Minibinder design against a marmot PLAT domain

A methionine on a β-strand stands out at this site on a PLAT domain-containing protein from Marmota monax. With a nearby isoleucine and proline it offers a nonpolar patch, bordered by small and polar residues. The binder is a helical protein of 74 residues. All structures and outcomes here are computed, so a change in binding is a prediction and not a measurement.

Target: MLCAGWRYGVSVTLSGRTITGEVKVALFGDKGNTRQYDVFRGIIMPGSTHSKEFDAELDVGTIEKVKFLWNNHVVNPTFPRVGAAKITVQKGEEKTVYNFCSKETVKEDVLLTLTPCETPDTL

Starting binder: SSEPVSDEDRRRVARAAKELMDSPQARELNNPSSPRARRFYDAPDAETPEGARRFLRLAAEARRELEEAERRRQ

This is the structural model for those sequences.
């Protein structure tokens, strides 16, 4: 009955400007890290949330940070600064939800590290 | 940094974005080269009051245009 592997649910919300391209995340925990997973490809409007579930090869343990990457697909490049990111992670069948916030503005092709939010953001 | 958008307007923007992207006709917006998608890329930062108002106007215009296009197909 129980699924094999380590299931993670990831939700990404971006503020600021409308962008397009690919959004990828990797989870970093006290027991290990995942590879990058593709969360969404397409247009991302301010305040919208995009979610994906994936199976990891390992239990990362307590999730300490998330790395986020946006690869832009617009023919003419968009602006270099687009806003802030919030990422919510749900671990497996547990009801535990982890919230991670960017301290830096999201930029095309710049790897961004998100750490636990100091206060919950409402988007 | 500019003056932040109010929480109410931020929620209005997010709601408008969700309604637009949930529509069956939203696939044209997912084409980054389309004229409708271009208007959104060129809009100012929606975390400002001006940017939020412009986003809401663009979303309403897009919805009307998509509804009109759907009626013409009937």

The binder's first helix lies against target I43, M45, P46 and G47, while its third helix and the following loop meet target S15 to T20. Each variant makes substitutions in the reference, the best design so far, and is compared with it.

Variant 1. Y41W+E47D. Binder Y41, in helix 3, rests on target T18, T20, I43 and V74, and its backbone hydrogen-bonds to target R17. Binder E47, in the loop, touches target S15. The variant comes out far behind in the prediction, without a reliable binding mode. Tryptophan may be too bulky here, though the shorter acid could also contribute.

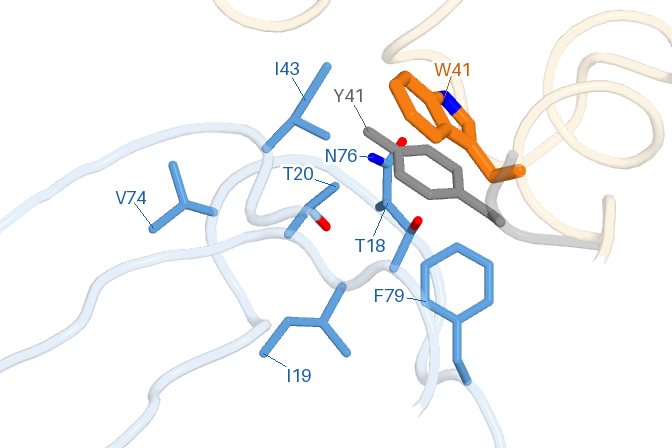
Y41W near target T18, T20, I43 and V74, with the old side chain gray, the new one orange and target residues blue. Only one of the repeated predictions is pictured each time, with dashes for its possible hydrogen bonds; only those that persist from model to model count as bonds in the text.

Variant 2. F40L+Y41A. These helix 3 neighbours of the binder share target T18, with F40 also reaching M45 and Y41 reaching T20, I43 and V74. Predicted affinity is much lower, and the binder cannot be placed with confidence. Shrinking both aromatics, one to a methyl group, probably leaves too little nonpolar surface.

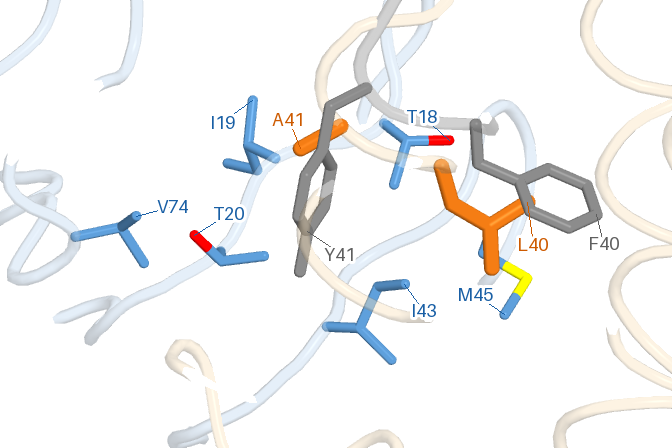
F40L+Y41A beside target T18, T20, I43 and M45.

Variant 3. A14S+L20Y. In binder helix 1, A14 sits against target G47 and L20 against target M45. This pair ranks far lower and yields no dependable complex. A hydroxyl may be unwelcome against the glycine, or tyrosine may crowd the methionine.

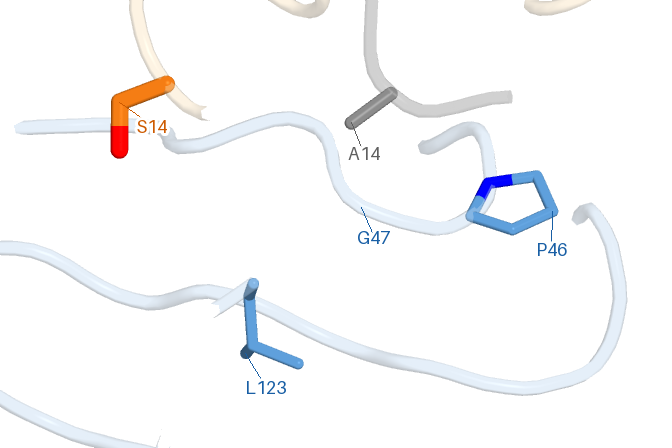
A14S near target P46, G47 and L123.

Variant 4. P44G+D45R. In the binder's loop, P44 only grazes target R17, and D45 lies on target G16. By the score the variant is greatly inferior, and its position is uncertain. Glycine could loosen the loop, and the new arginine puts positive charge in the vicinity of target R17.

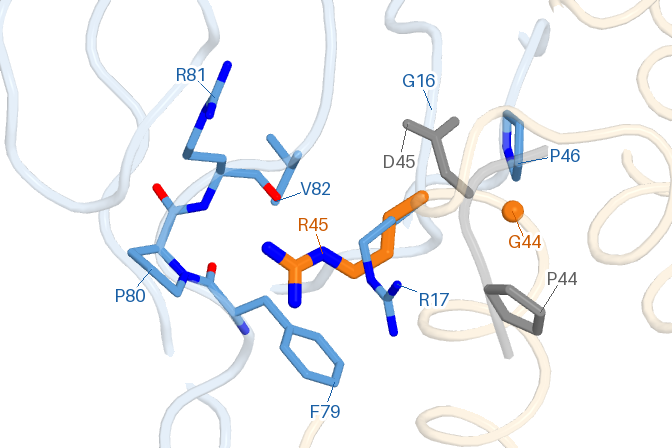
P44G+D45R near target G16, R17 and R81.

Variant 5. A43G+A46V. Both binder alanines hydrogen-bond through their backbone, A43 to target R17 and A46 to the backbone of target G16. A46 also touches target P46. The prediction puts the variant far behind, with no trustworthy docking. Added flexibility or a branched side chain could each upset the loop shape these bonds require.

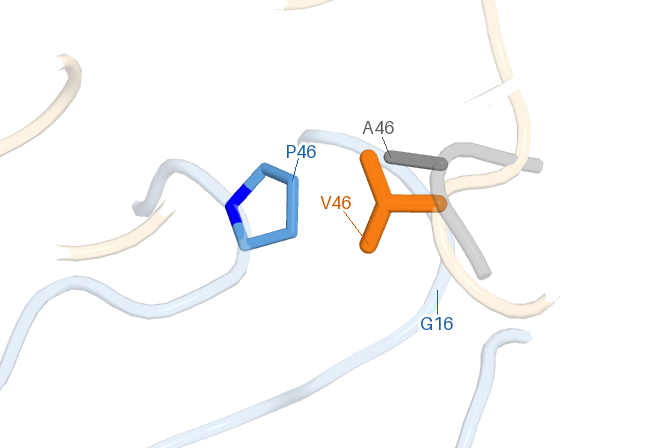
A46V next to target G16 and P46.

Variant 6. A17S+D45S. Binder A17, in helix 1, contacts target M45, and binder D45 contacts target G16. The variant ranks higher and becomes the reference. Binder S17 keeps M45, reaches target S48 and hydrogen-bonds to the backbone of target P46, while binder S45 stays on G16. Elsewhere, binder N30 gains contact with target I43, and binder E47 touches G16 and hydrogen-bonds to target S15. A small hydroxyl satisfying the target's backbone is a plausible reason, but the two serines cannot be credited separately.

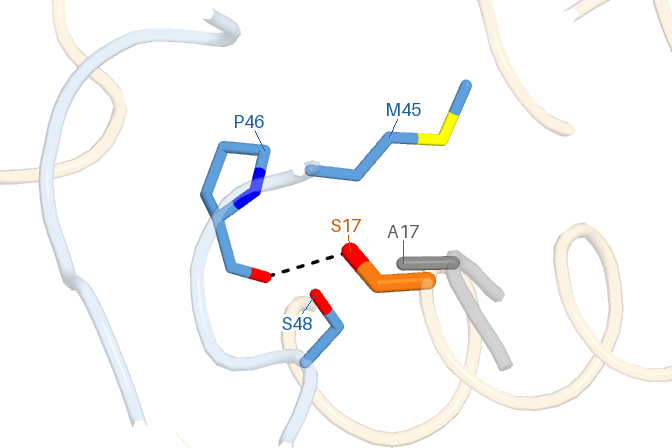
A17S beside target M45, P46 and S48.

Variant 7. N30F+E47A. Binder N30, in helix 2, lies on target G42 and I43 and hydrogen-bonds to the I43 backbone. Binder E47 bonds to target S15 and touches G16. Predicted affinity falls steeply, and no convincing arrangement emerges. Neither new side chain can hydrogen-bond, so polar anchors are probably lost on both sides of the site.

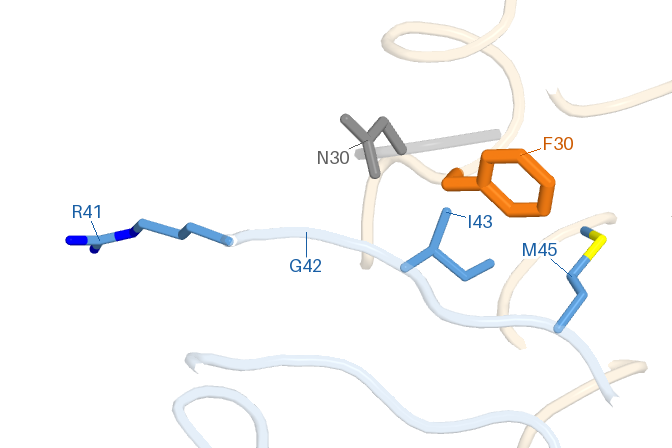
N30F near target G42, I43 and M45.

Variant 8. N30L+A46W. Binder N30 bonds to the backbone of target I43, and binder A46 fits against target G16 and P46. The result is far inferior by the score, with the binder's placement unresolved. Leucine matches asparagine in size but lacks its amide, and tryptophan probably needs more room than the loop allows.

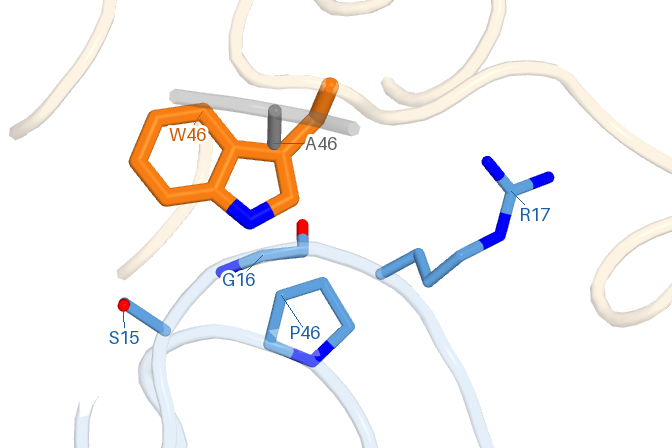
A46W among target S15, G16, R17 and P46.

Variant 9. S17W+Y41I. Binder S17 touches target M45 and S48 and bonds to the P46 backbone. Binder Y41 now covers target T18, I19, T20 and I43. The variant comes out well behind in the prediction and lacks a credible binding mode. A large ring in the serine's place could push helix 1 off the target, although the tyrosine's contacts are at stake too.

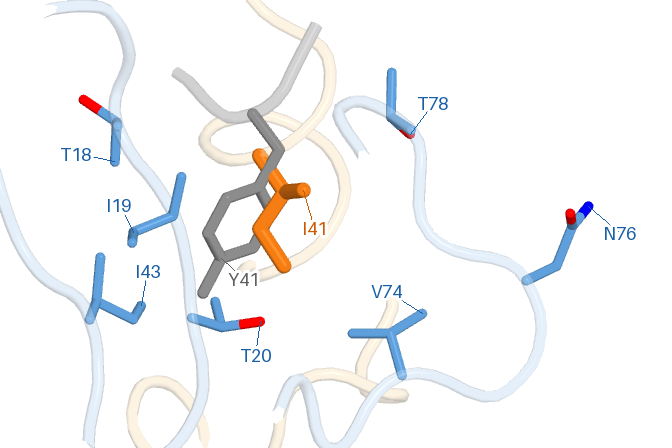
Y41I near target T18, I19, T20 and I43.

Variant 10. S17A+D42N. Binder S17 holds the hydrogen bond to target P46, while binder D42, in helix 3, only brushes target R17. This variant ranks much lower, with no reliable complex. Alanine gives up the hydroxyl, and asparagine removes a negative charge near the arginine. The starting design also has alanine at 17, so that substitution may not be the whole explanation.

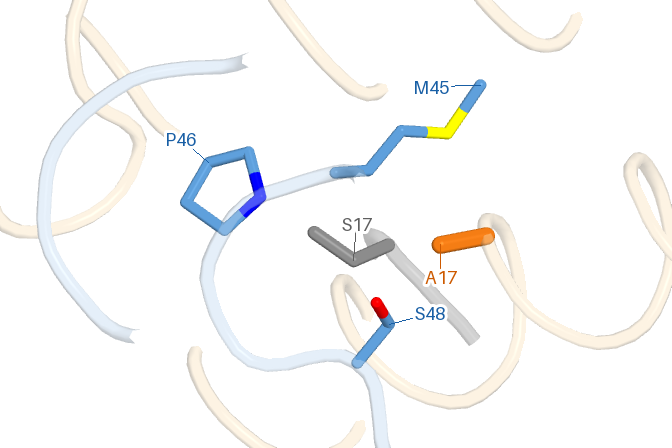
S17A beside target M45, P46 and S48.

Variant 11. S17D+A43Y. Binder S17 sits by target M45, P46 and S48, and the backbone of binder A43 bonds to target R17. Modelled affinity is far lower, and the docking is doubtful. Aspartate would bring a charge against a nonpolar side chain and a backbone carbonyl, and tyrosine may distort the loop.

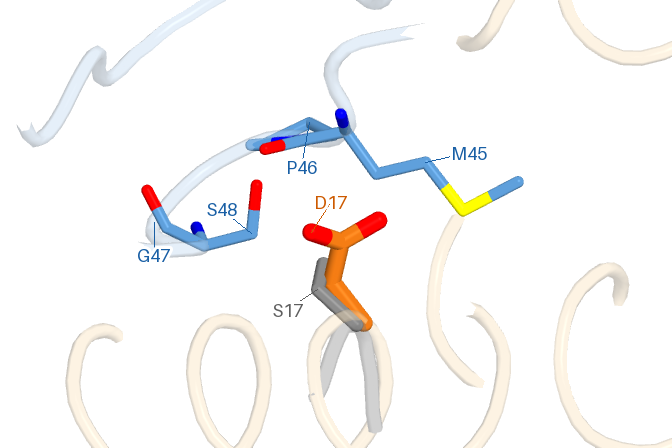
S17D near target M45, P46, G47 and S48.

Variant 12. S17G+Y41A. Binder S17 engages target M45, P46 and S48, and binder Y41 spans target T18 to T20 and I43. The prediction places the variant far behind. G17 and A41 make only glancing contact, and the hydrogen bonds at both positions disappear. Binder N30 also loses its bond and contact with target I43, although binder P32 picks up target T20. The trimmed side chains seem too small to seat the binder.

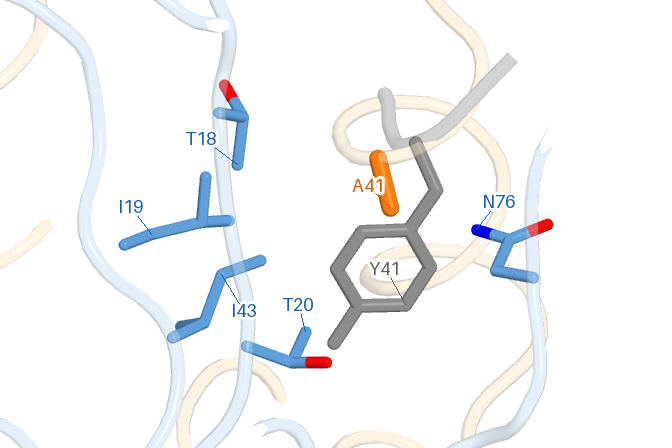
Y41A near target T18, T20 and I43.

Variant 13. A14S+M21Y. In binder helix 1, A14 meets target G47, and M21 lies across target I43 and M45. The score marks the variant as much inferior, and no firm placement is found. A rigid ring may fit this patch less well than flexible methionine. A14S is shared with variant 3 and could also be responsible.

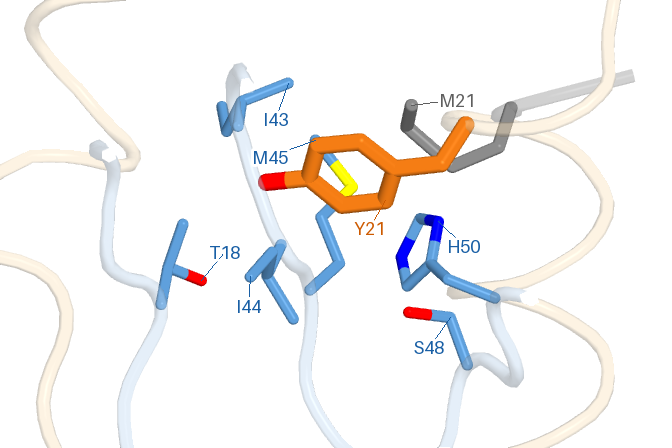
M21Y near target I43, M45 and H50.

Variant 14. L29I+F55E. Binder L29, in helix 2, skims target I43 and M45. Binder F55, in helix 4, presses on target M45 and P46. The pair ranks far lower, without a believable complex. The likelier cause is glutamate, which replaces a ring on the nonpolar patch with a charge.

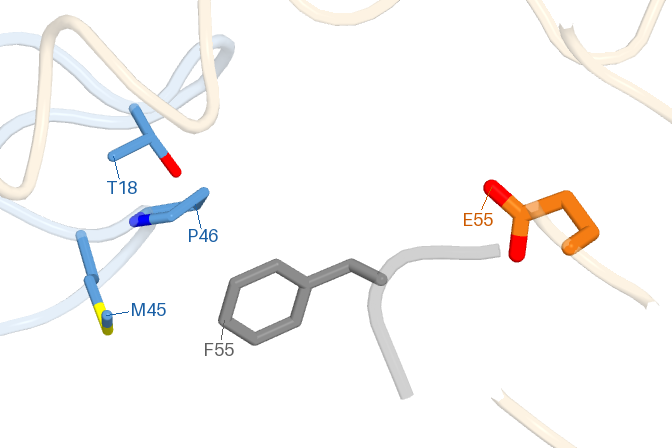
F55E near target T18, M45 and P46.

Variant 15. F40L+Y41I. Binder F40 contacts target T18 and M45. Binder Y41 contacts target T18 to T20 and I43, with a backbone bond to R17. Predicted affinity is higher, and this variant is the new reference. L40 keeps only T18 and I41 only T20, while binder L29 gains packing on target I43 and binder N30 loses it. These thinner contacts do not explain the gain. Both substitutions appear in earlier losing variants, so their effect seems to depend on the surrounding residues.

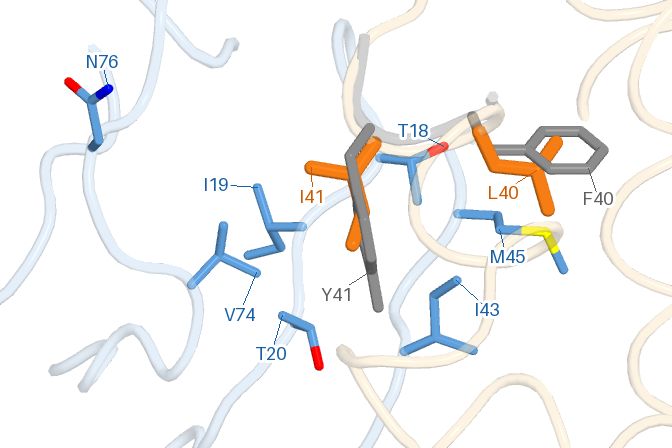
F40L+Y41I beside target T18, T20, I43 and M45.

Variant 16. P32K+L40M. Binder P32, in a loop, touches target V74, and binder L40 touches target T18. The variant trails by a wide margin in the prediction, with its position undetermined. Lysine trades a rigid nonpolar ring for a flexible charged chain, and methionine may fill the leucine's space differently.

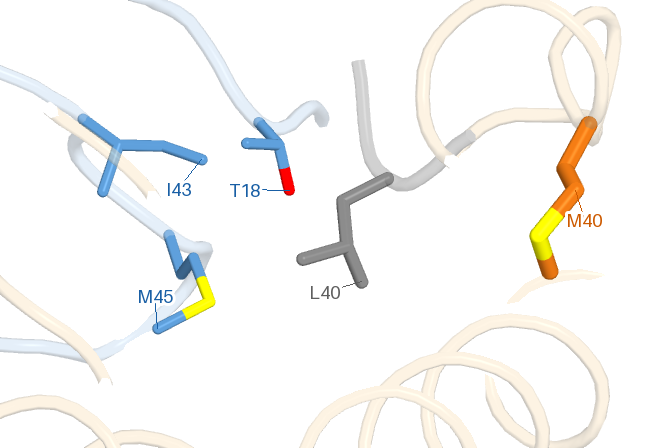
L40M near target T18, I43 and M45.

Variant 17. L29F+P32I. Binder L29 rests on target I43, and binder P32 on target V74. By the score this is far inferior, and no dependable docking results. Both positions stay nonpolar, so the trouble may be added bulk or loss of proline's hold on the loop.

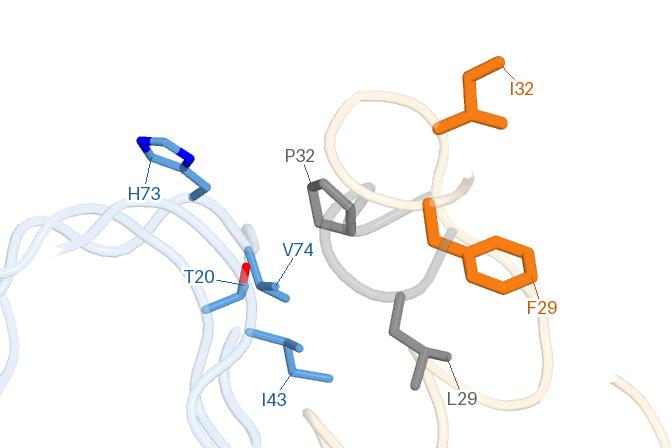
L29F+P32I near target T20, I43, H73 and V74.

Variant 18. L29F+E47D. Binder L29 contacts target I43, while binder E47 bonds to target S15 and touches G16. The variant ranks about level with the reference, which is retained. F29 reaches both I43 and M45 of the target, and D47 keeps the S15 bond and adds one to the G16 backbone. However, binder N30 loses its bond to I43, binder I41 leaves T20 and binder F55 leaves M45, so gains and losses may cancel. Their tolerance here casts suspicion on P32I in variant 17 and Y41W in variant 1.

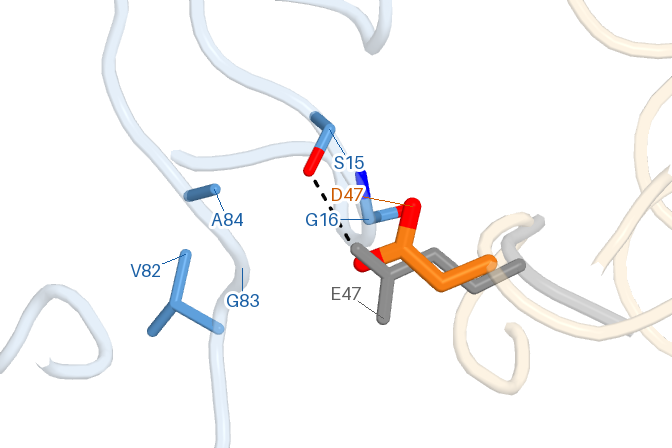
E47D beside target S15, G16 and G83.

Variant 19. A37W+F55M. Binder A37, in helix 3, is just within reach of target I43, and binder F55 covers target M45 and P46. Predicted affinity is much lower, with no secure binding mode. Tryptophan may overfill the space, or methionine may be a poor stand-in for the flat ring.

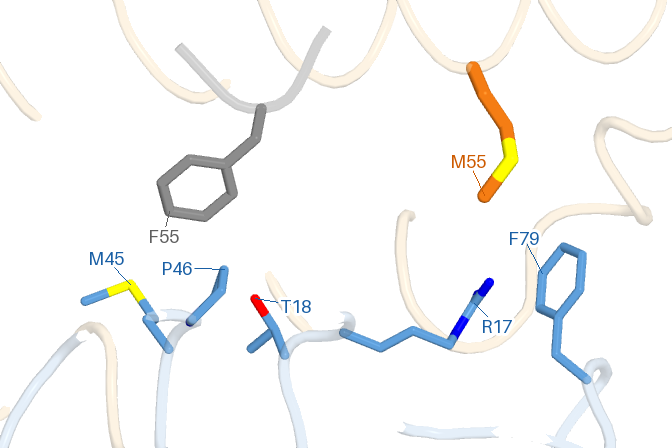
F55M near target T18, M45 and P46.

The best design overall is variant 15, which carries A17S+F40L+Y41I+D45S. It ranks far higher than the starting binder, and its predicted interface is confident.

Final binder: SSEPVSDEDRRRVARASKELMDSPQARELNNPSSPRARRLIDAPSAETPEGARRFLRLAAEARRELEEAERRRQ

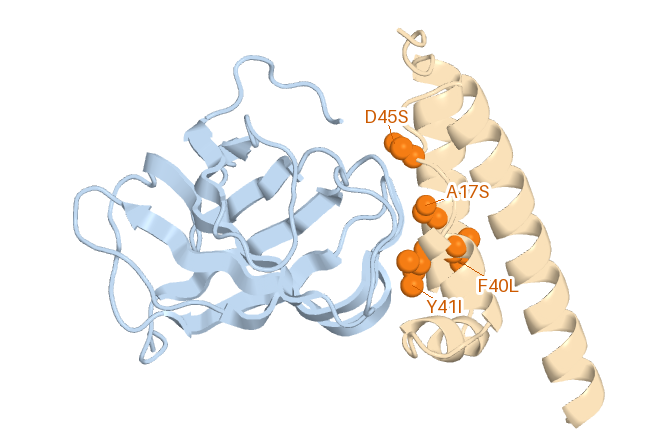
The final complex, with the target pale blue, the binder pale orange and side chains that differ from the start as orange spheres.

The predictions favor a binder that covers target I43, M45 and P46 with nonpolar side chains, here V13, L20, M21, L29 and F55, and keeps small alanines at binder positions 14 and 46. Hydrogen bonds surround that patch: from binder S17 to the target P46 backbone, from binder N30 to the target I43 backbone, and from the binder's loop to target S15, G16 and R17. That loop does well with serine at 45 and either acid at 47. Against target T18 and T20, leucine and isoleucine at binder 40 and 41 are favored as a pair, with binder P32 on target V74.

Since substitutions come in pairs, the things to avoid are inferences. The predictions disfavor large rings in place of small interface residues, charge against target M45, alanine at binder 41, loss of the polar side chains at binder 17 and 30, and loss of the loop prolines.